Biochemist: The target is a nuclear transport factor 2 family protein from Streptosporangiaceae: METLLPVTTQNMTHDNKNIVQQALTALVATGDVNALAPLLSEDFLHHRPDTTSQTKPEWLAAVGAALAPLTGMQVEIQHVLADGEHVVMHSRRRLPDAGPEITVIDIWRLNDGLIAEAWEIIEPVSQAAANLTWWEIR

The starting binder is a nanobody, numbered sequentially rather than by an antibody scheme: QVQLVETGGGLVQPGGSLRLSCTASGFSISNQAMTWYRQAPGKQRELVAVIDDDDDYTNYTDSVRGRFTISRDNTKNMVYLQMNSLKPEDTAVYYCNVLLGMSWGQGTQVTVSS

Structure prediction before any mutation:
């Protein structure tokens, strides 16, 4: 459905969750970032915890480069939550053959039916116990 | 190991019905968004339906809306796709997966003969 509805809290919340799910399933189904690109706003920014950010073309290039190494990635979605303009996805992801495992939080902000911003937090499962005492490392 | 096995496909006449099943092992579907995809010959794989765990929300691609119904049985760790009013353009291999999953089963073939 490409028709934009007048913004209401209920319409925005359901539509926003659907847009994020549509974007992610289109990328996974095709293996092609061109399926993702139309669902991102022109001024899209992707933020990392180290305060770096990637623009739309930079992020799409990074996603495209990651598709081959992520072949066979197994995903368990823990939560998909929506509130206002934001969608939060909480997942575990693991590469095959006893490969690396991560916990991921993705936060997406939508504007006018497009994904306008993202924040991604990745925690390697192998480091989770050590990270509980983060204040001990100087 | 995480595994998803699709069954229930077959040859059916236009207007007919089929029910596809997806059996998950190695993880619980109870807190996951689950999806059905399909891939017709010579075409890219496309999303068919999504069922969300948190609010029983379902969504469908426009070409199947009103004809297909996705459902789940968390106690059996299974996802279903009830397909009614089948058309030749529904001919495809059907796959289930989790959101963002990049590990695919063999799928189940649905053929709607005209």
């Amino acid at each position: 459905m490409e028709t934009l509805l007048p913004v209401t809290t209920q319409n925005m919340t359901h539509d926003n969750k659907n847009i994020v799910q549509q974007a992610l399933t289109a990328l996974v189904a095709t293996g092609d970032v061109n399926a993702l690109a139309p669902l991102l706003s022109e001024d899209f920014l992707h933020h990392r915890p180290d305060t770096t950010s990637q623009t739309k073309p930079e992020w799409l290039a990074a996603v495209g480069a990651a598709l081959a190494p992520l072949t066979g990635m197994q995903v368990e979605i823990q939560h998909v939550l929506a509130d206002g303009e934001h969608v939060v996805m909480h997942s575990r992801r693991r590469l095959p053959d006893a490969g690396p495992e991560i916990t991921v939080i993705d936060i997406w902000r939508l504007n006018d039916g497009l994904i306008a911003e993202a924040w991604e937090i990745i925690e390697p499962v192998s480091q989770a116990a050590a990270n509980l005492t983060w204040w001990e490392i100087r | 190991q995480v595994q998803l096995v699709e069954t229930g496909g077959g040859l059916v006449q236009p207007g007919g019905s089929l029910r596809l099943s997806c059996t998950a092992s190695g993880f619980s579907i109870s807190n996951q968004a689950m999806t059905w995809y399909r891939q017709a010959p010579g075409k890219q794989r496309e999303l068919v339906a999504v069922i969300d765990d948190d609010d029983d929300y379902t969504n469908y691609t426009d070409s199947v809306r009103g004809r297909f119904t996705i459902s789940r049985d968390n106690t059996k760790n299974m996802v279903y796709l009830q397909m009614n009013s089948l058309k030749p353009e529904d001919t495809a291999v059907y796959y289930c997966n989790v959101l963002l999953g990049m590990s695919w089963g063999q799928g189940t073939q649905v053929t709607v003969s005209s």

Where do they meet?

Structural biologist: Where the target's helices lie beside its strands. The binder's CDR3 residues Leu99, Leu100 and Met102 cover a hydrophobic patch that includes target Leu24, Val28, Met73, Val75 and Met89. In CDR1, Gln32 hydrogen bonds to the backbone of target Ile77. CDR2 reaches target Lys17 and Asn18, while the framework rests against target Thr25, Ala29 and Thr30. However plausible they seem, these structures and binding effects are computed, not measured.

Biochemist: What does binder methionine 102 to phenylalanine do?

Structural biologist: The variant is expected to be a weaker binder, so the start remains the working design. Met102 lies among target Val28, Leu67, Leu70 and Met73, with backbone hydrogen bonds to Gly72 and Met73. Phenylalanine yields no reliable placement; perhaps a rigid ring fits less readily than a flexible chain.

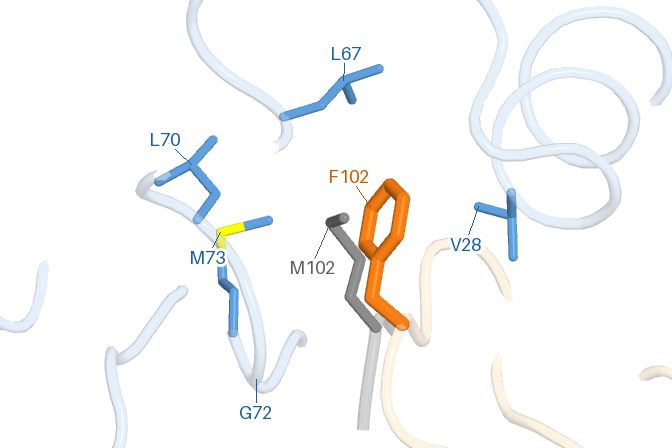
Methionine 102 to phenylalanine, with the old side chain gray, the new one orange, and target Val28, Leu67, Leu70, Gly72 and Met73 blue. Here and below, any dashes link polar atoms that lie close in one sampled model; the text counts only contacts that most of the models share.

Biochemist: And phenylalanine 27 to leucine with aspartate 53 to glycine?

Structural biologist: That is expected to give a stronger binder, and it becomes the working design. In CDR1, Leu27 touches target Glu76, where phenylalanine had no lasting contact. Position 53 in CDR2 has no steady partner either way, and binder Tyr57 stops leaning on target Asn18. The new contact may help, but neither mutation is tested alone.

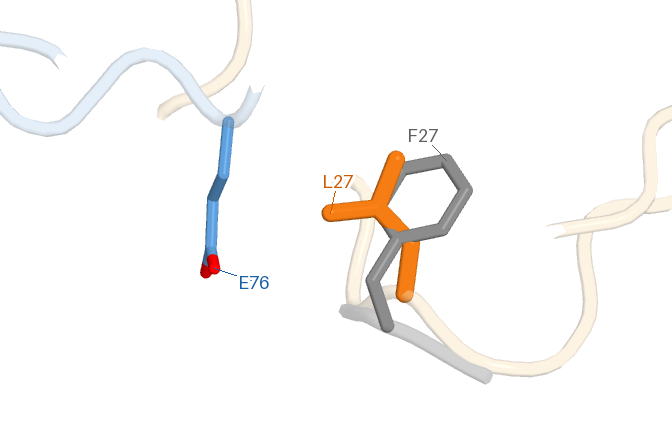
Phenylalanine 27 to leucine beside target Glu76.

Biochemist: What about leucine 27 to phenylalanine with glutamine 32 to tyrosine?

Structural biologist: A much weaker binder is expected. The pair replaces two side chains touching target Glu76, one of which also hydrogen bonds to Ile77. No dependable model emerges to show what the rings do instead.

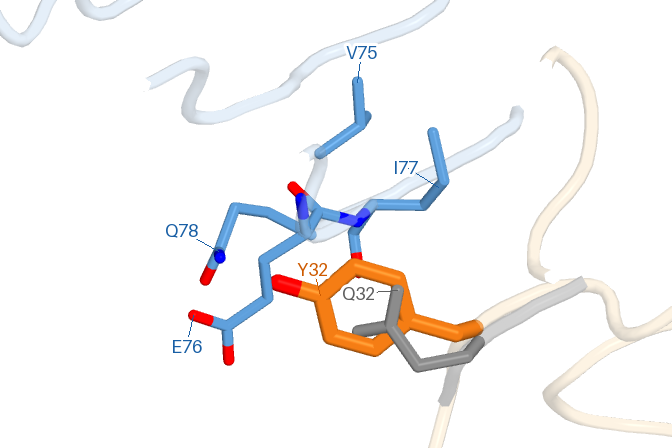
Glutamine 32 to tyrosine, overlaid on the earlier pose, near target Glu76 and Ile77.

Biochemist: How does serine 28 to threonine fare?

Structural biologist: It is expected to be about as strong a binder, so serine stays. Neither residue steadily contacts the target from this CDR1 position, which may explain why an extra methyl group matters little.

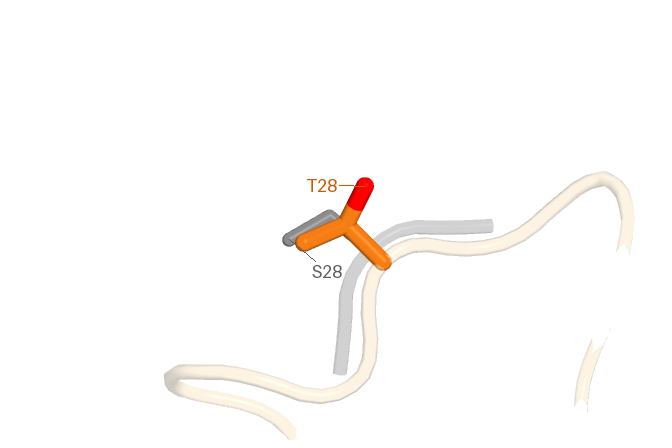
Serine 28 to threonine, with no target residue close enough to draw.

Biochemist: And leucine 99 to tyrosine, in CDR3?

Structural biologist: The prediction is a far weaker binder. In the working design Leu99 rests against target Gln21, whereas the tyrosine variant cannot be placed with confidence. A longer, hydroxyl-tipped aromatic side chain may crowd that helix.

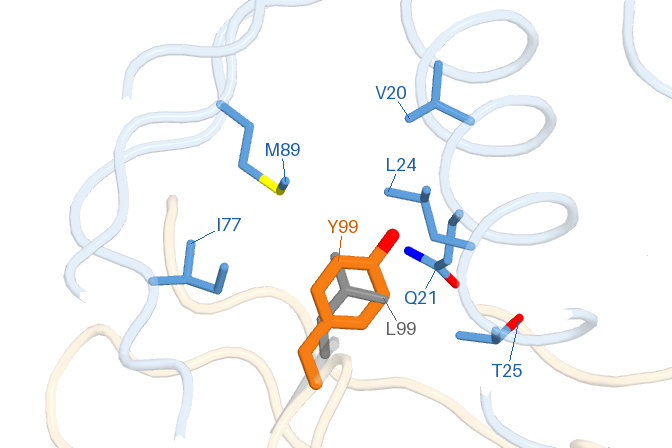
Leucine 99 to tyrosine among target Gln21, Leu24, Ile77 and Met89.

Biochemist: What comes of valine 50 to threonine with tyrosine 57 to phenylalanine?

Structural biologist: A comparable binder is expected, and neither CDR2 mutation is kept. Val50 only grazes target Gln21, so threonine has little to lose. Phe57 meets target His14 as tyrosine does, suggesting the hydroxyl is dispensable. Binder Leu99 gains contact with target Met89, without evident net benefit.

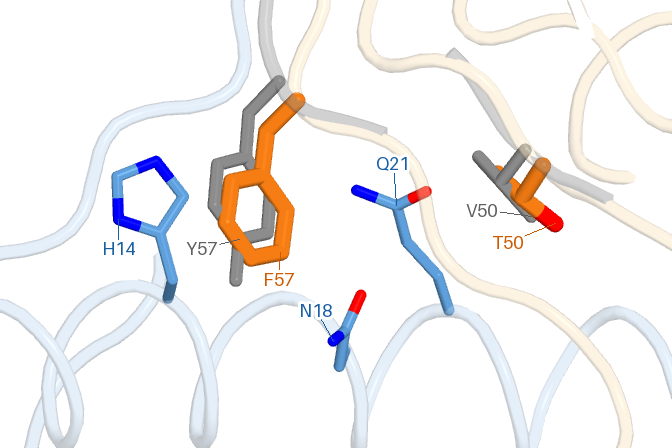
Tyrosine 57 to phenylalanine and valine 50 to threonine, with target His14, Asn18 and Gln21.

Biochemist: And glutamine 32 to tyrosine with leucine 100 to tyrosine?

Structural biologist: This variant is expected to be a much weaker binder. Leu100 sits against target Leu24 and Val75, a natural setting for an aliphatic side chain. The variant has no trustworthy pose, and with Gln32 also replaced, the blame cannot be divided.

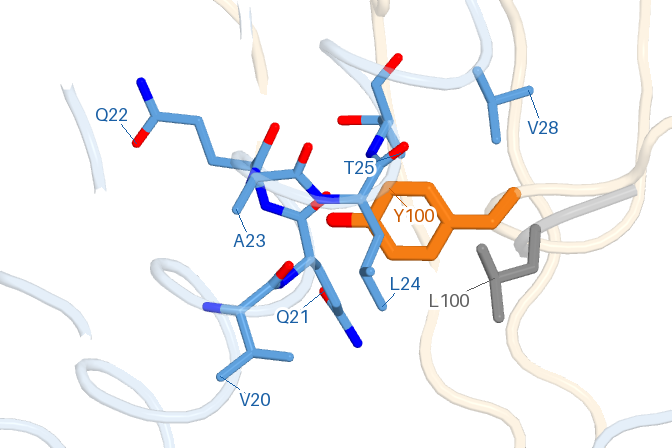
Leucine 100 to tyrosine, overlaid on the earlier pose, near target Gln21, Leu24, Thr25 and Val28.

Biochemist: What about glutamine 32 to histidine with serine 103 to isoleucine?

Structural biologist: Expect a far weaker binder, with no clear bound arrangement. Histidine can hydrogen bond, but may not reach the backbone of target Ile77 as glutamine does. Ser103 in CDR3 lies against target Gly72, where branched isoleucine could be too bulky.

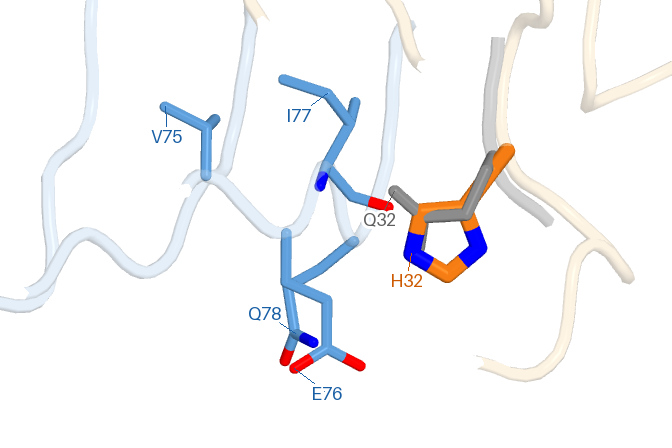
Glutamine 32 to histidine beside target Val75 through Gln78.

Biochemist: And glutamine 32 to leucine with serine 103 to phenylalanine?

Structural biologist: Again, the expected result is a much weaker binder. Leucine's side chain cannot hydrogen bond to target Ile77, and phenylalanine brings a large ring where serine met target Gly72. Without a reliable structure, either explanation is tentative.

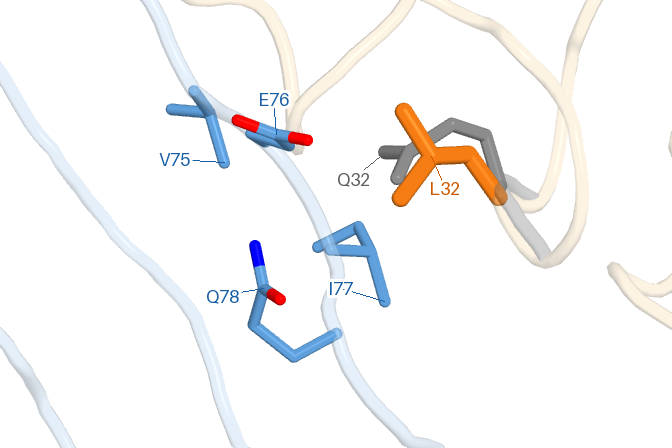
Glutamine 32 to leucine, overlaid on the earlier pose, near target Glu76 and Ile77.

Biochemist: How does the trial of asparagine 31 to leucine with leucine 100 to isoleucine go?

Structural biologist: It is predicted to produce a far weaker binder, whose position is uncertain. Asn31 in CDR1 only brushes target Ile77, while Leu100 contacts target Leu24 and Val75. Isoleucine is similarly hydrophobic but branches nearer the backbone, so shape may matter, although Leu31 could also be responsible.

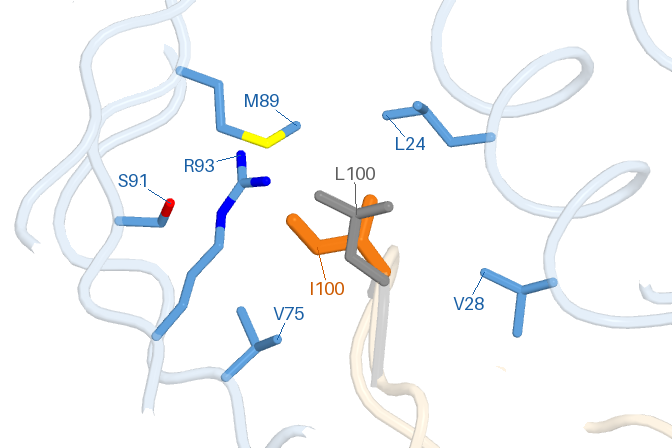
Leucine 100 to isoleucine among target Leu24, Val28, Val75 and Met89.

Biochemist: And leucine 99 to isoleucine with methionine 102 to tryptophan?

Structural biologist: Together they are expected to make a weaker binder. Ile99 keeps target Gln21 and adds Thr25 and Ile77. Trp102 gains target Leu67 and still touches Met73, but loses Val28, Leu70 and the backbone hydrogen bond to Met73. Binder Leu27, Val98 and Ser103 also lose contacts with target Glu76, Val75 and Gly72, respectively. The pair may be prying the binder away from that stretch.

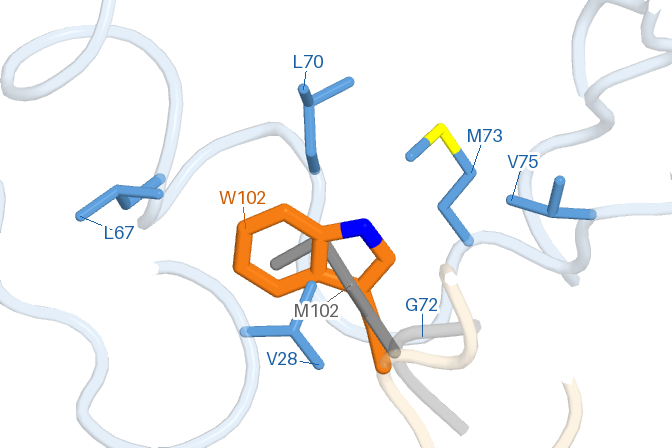
Methionine 102 to tryptophan with target Val28, Leu67, Leu70 and Met73.

Biochemist: What of glutamine 32 to methionine with serine 103 to aspartate?

Structural biologist: A much weaker binder is predicted, with no settled pose. Methionine roughly matches glutamine's length but lacks the amide that bonds to target Ile77. Aspartate introduces a charge where serine met target Gly72, which could be costly to bury.

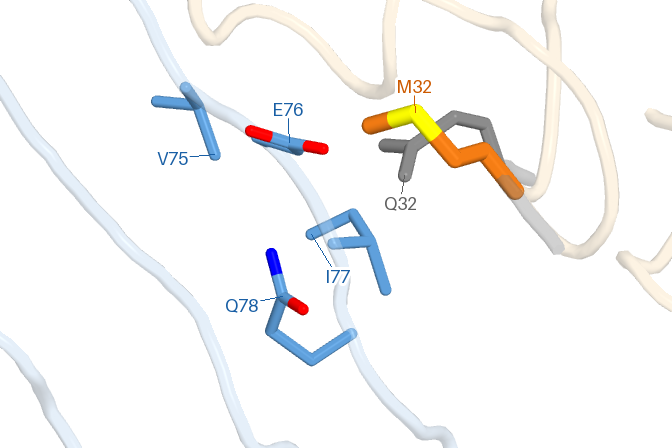
Glutamine 32 to methionine, overlaid on the earlier pose, near target Glu76 and Ile77.

Biochemist: And glutamine 32 to tyrosine alone?

Structural biologist: By itself it is expected to make a far weaker binder. No convincing complex forms in the model, plausibly because tyrosine cannot reproduce glutamine's fit against target Glu76 and its bond to Ile77. This mutation could account for the earlier pairs containing it, so those say little about their other mutations.

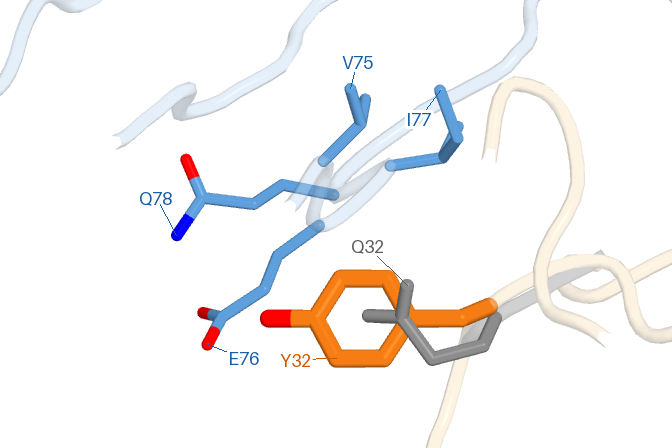
Glutamine 32 to tyrosine beside target Val75 through Gln78.

Biochemist: What does alanine 33 to histidine do?

Structural biologist: The variant is expected to be a stronger binder and becomes the working design. In CDR1, Ala33 scarcely reaches target Gln21, whereas histidine rests against target Val80. The larger side chain probably covers surface that alanine leaves unused.

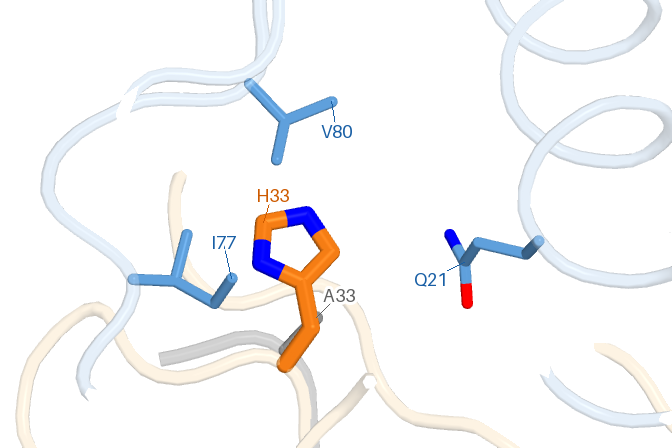
Alanine 33 to histidine with target Gln21, Ile77 and Val80.

Biochemist: And glutamine 32 to lysine with leucine 99 to glycine?

Structural biologist: The expectation is a much weaker binder, without a credible placement. Leu99 now contacts target Gln21, Leu24 and Ile77; glycine removes that side chain and may loosen the loop. Lysine replaces the amide bonded to target Ile77 with a longer, charged group. Either could hurt.

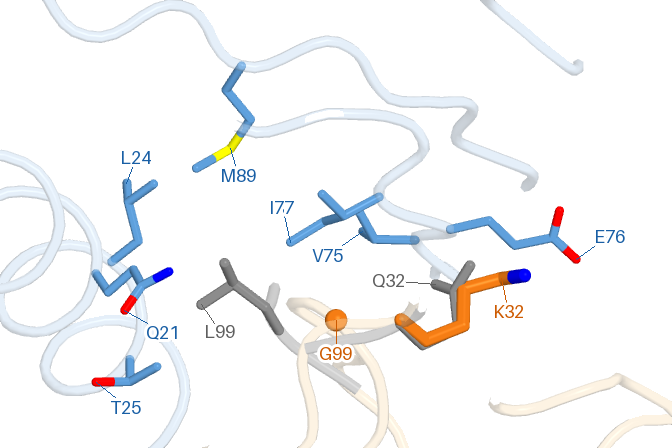
Leucine 99 to glycine and glutamine 32 to lysine, with target Gln21, Leu24, Glu76 and Ile77.

Biochemist: How about histidine 33 to tryptophan with tyrosine 57 to lysine?

Structural biologist: This is expected to be a far stronger binder, and both mutations enter the working design. Trp33 keeps target Val80 and adds Lys17, Gln21 and Ile77, spanning helix and strand. Lys57 touches target His14, as tyrosine did. Binder Val50 gains contact with target Gln21 while Leu99 loses it, and binder Asp55 loses a hydrogen bond to target His14. The broad indole ring is a plausible source of the gain, though lysine's share is not isolated.

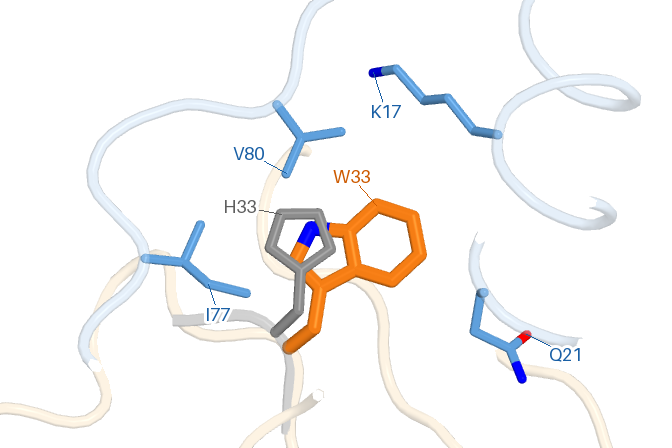
Histidine 33 to tryptophan among target Lys17, Gln21, Ile77 and Val80.

Biochemist: And glutamine 32 to tyrosine with threonine 35 to arginine?

Structural biologist: A far weaker binder is expected, with no reliable pose. Thr35 in CDR1 only skims target Thr25. Replacing Gln32, with its bond to target Ile77, may suffice to explain the result, leaving arginine's effect unknown.

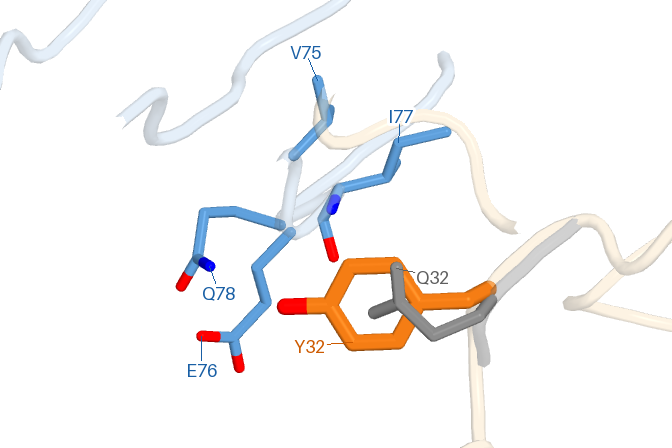
Glutamine 32 to tyrosine, overlaid on the earlier pose, near target Glu76 and Ile77.

Biochemist: Which design comes out best overall?

Structural biologist: The one carrying Leu27, Trp33, Gly53 and Lys57, expected to be a far stronger binder than the start, with a confidently modelled interface: QVQLVETGGGLVQPGGSLRLSCTASGLSISNQWMTWYRQAPGKQRELVAVIDGDDDKTNYTDSVRGRFTISRDNTKNMVYLQMNSLKPEDTAVYYCNVLLGMSWGQGTQVTVSS

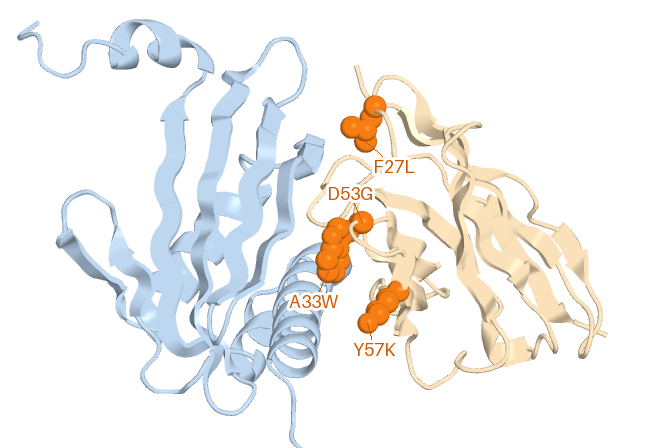
The final complex, with the target pale blue, the binder pale orange, and side chains that differ from the start as orange spheres.

Biochemist: So what does this target want from a binder?

Structural biologist: The predictions favor glutamine at 32, hydrogen bonded to the backbone of target Ile77, beside a large aromatic residue at 33 that bridges helix and strand. In CDR3 they favor leucines at 99 and 100 over the hydrophobic patch, then flexible Met102 and small Ser103, whose backbones bond to target Met73. Around this core, binder Leu27 meets target Glu76, binder Asp54 forms a salt bridge with target Lys17, and framework Tyr37, Leu47 and Trp104 cover the helix.

They argue against replacing Gln32 or putting aromatic rings at 99 or 102. Caution at 100 and 103 is less certain, since those positions change only alongside other mutations. Added bulk is favored at 33, where a small side chain leaves nearby target surface uncovered.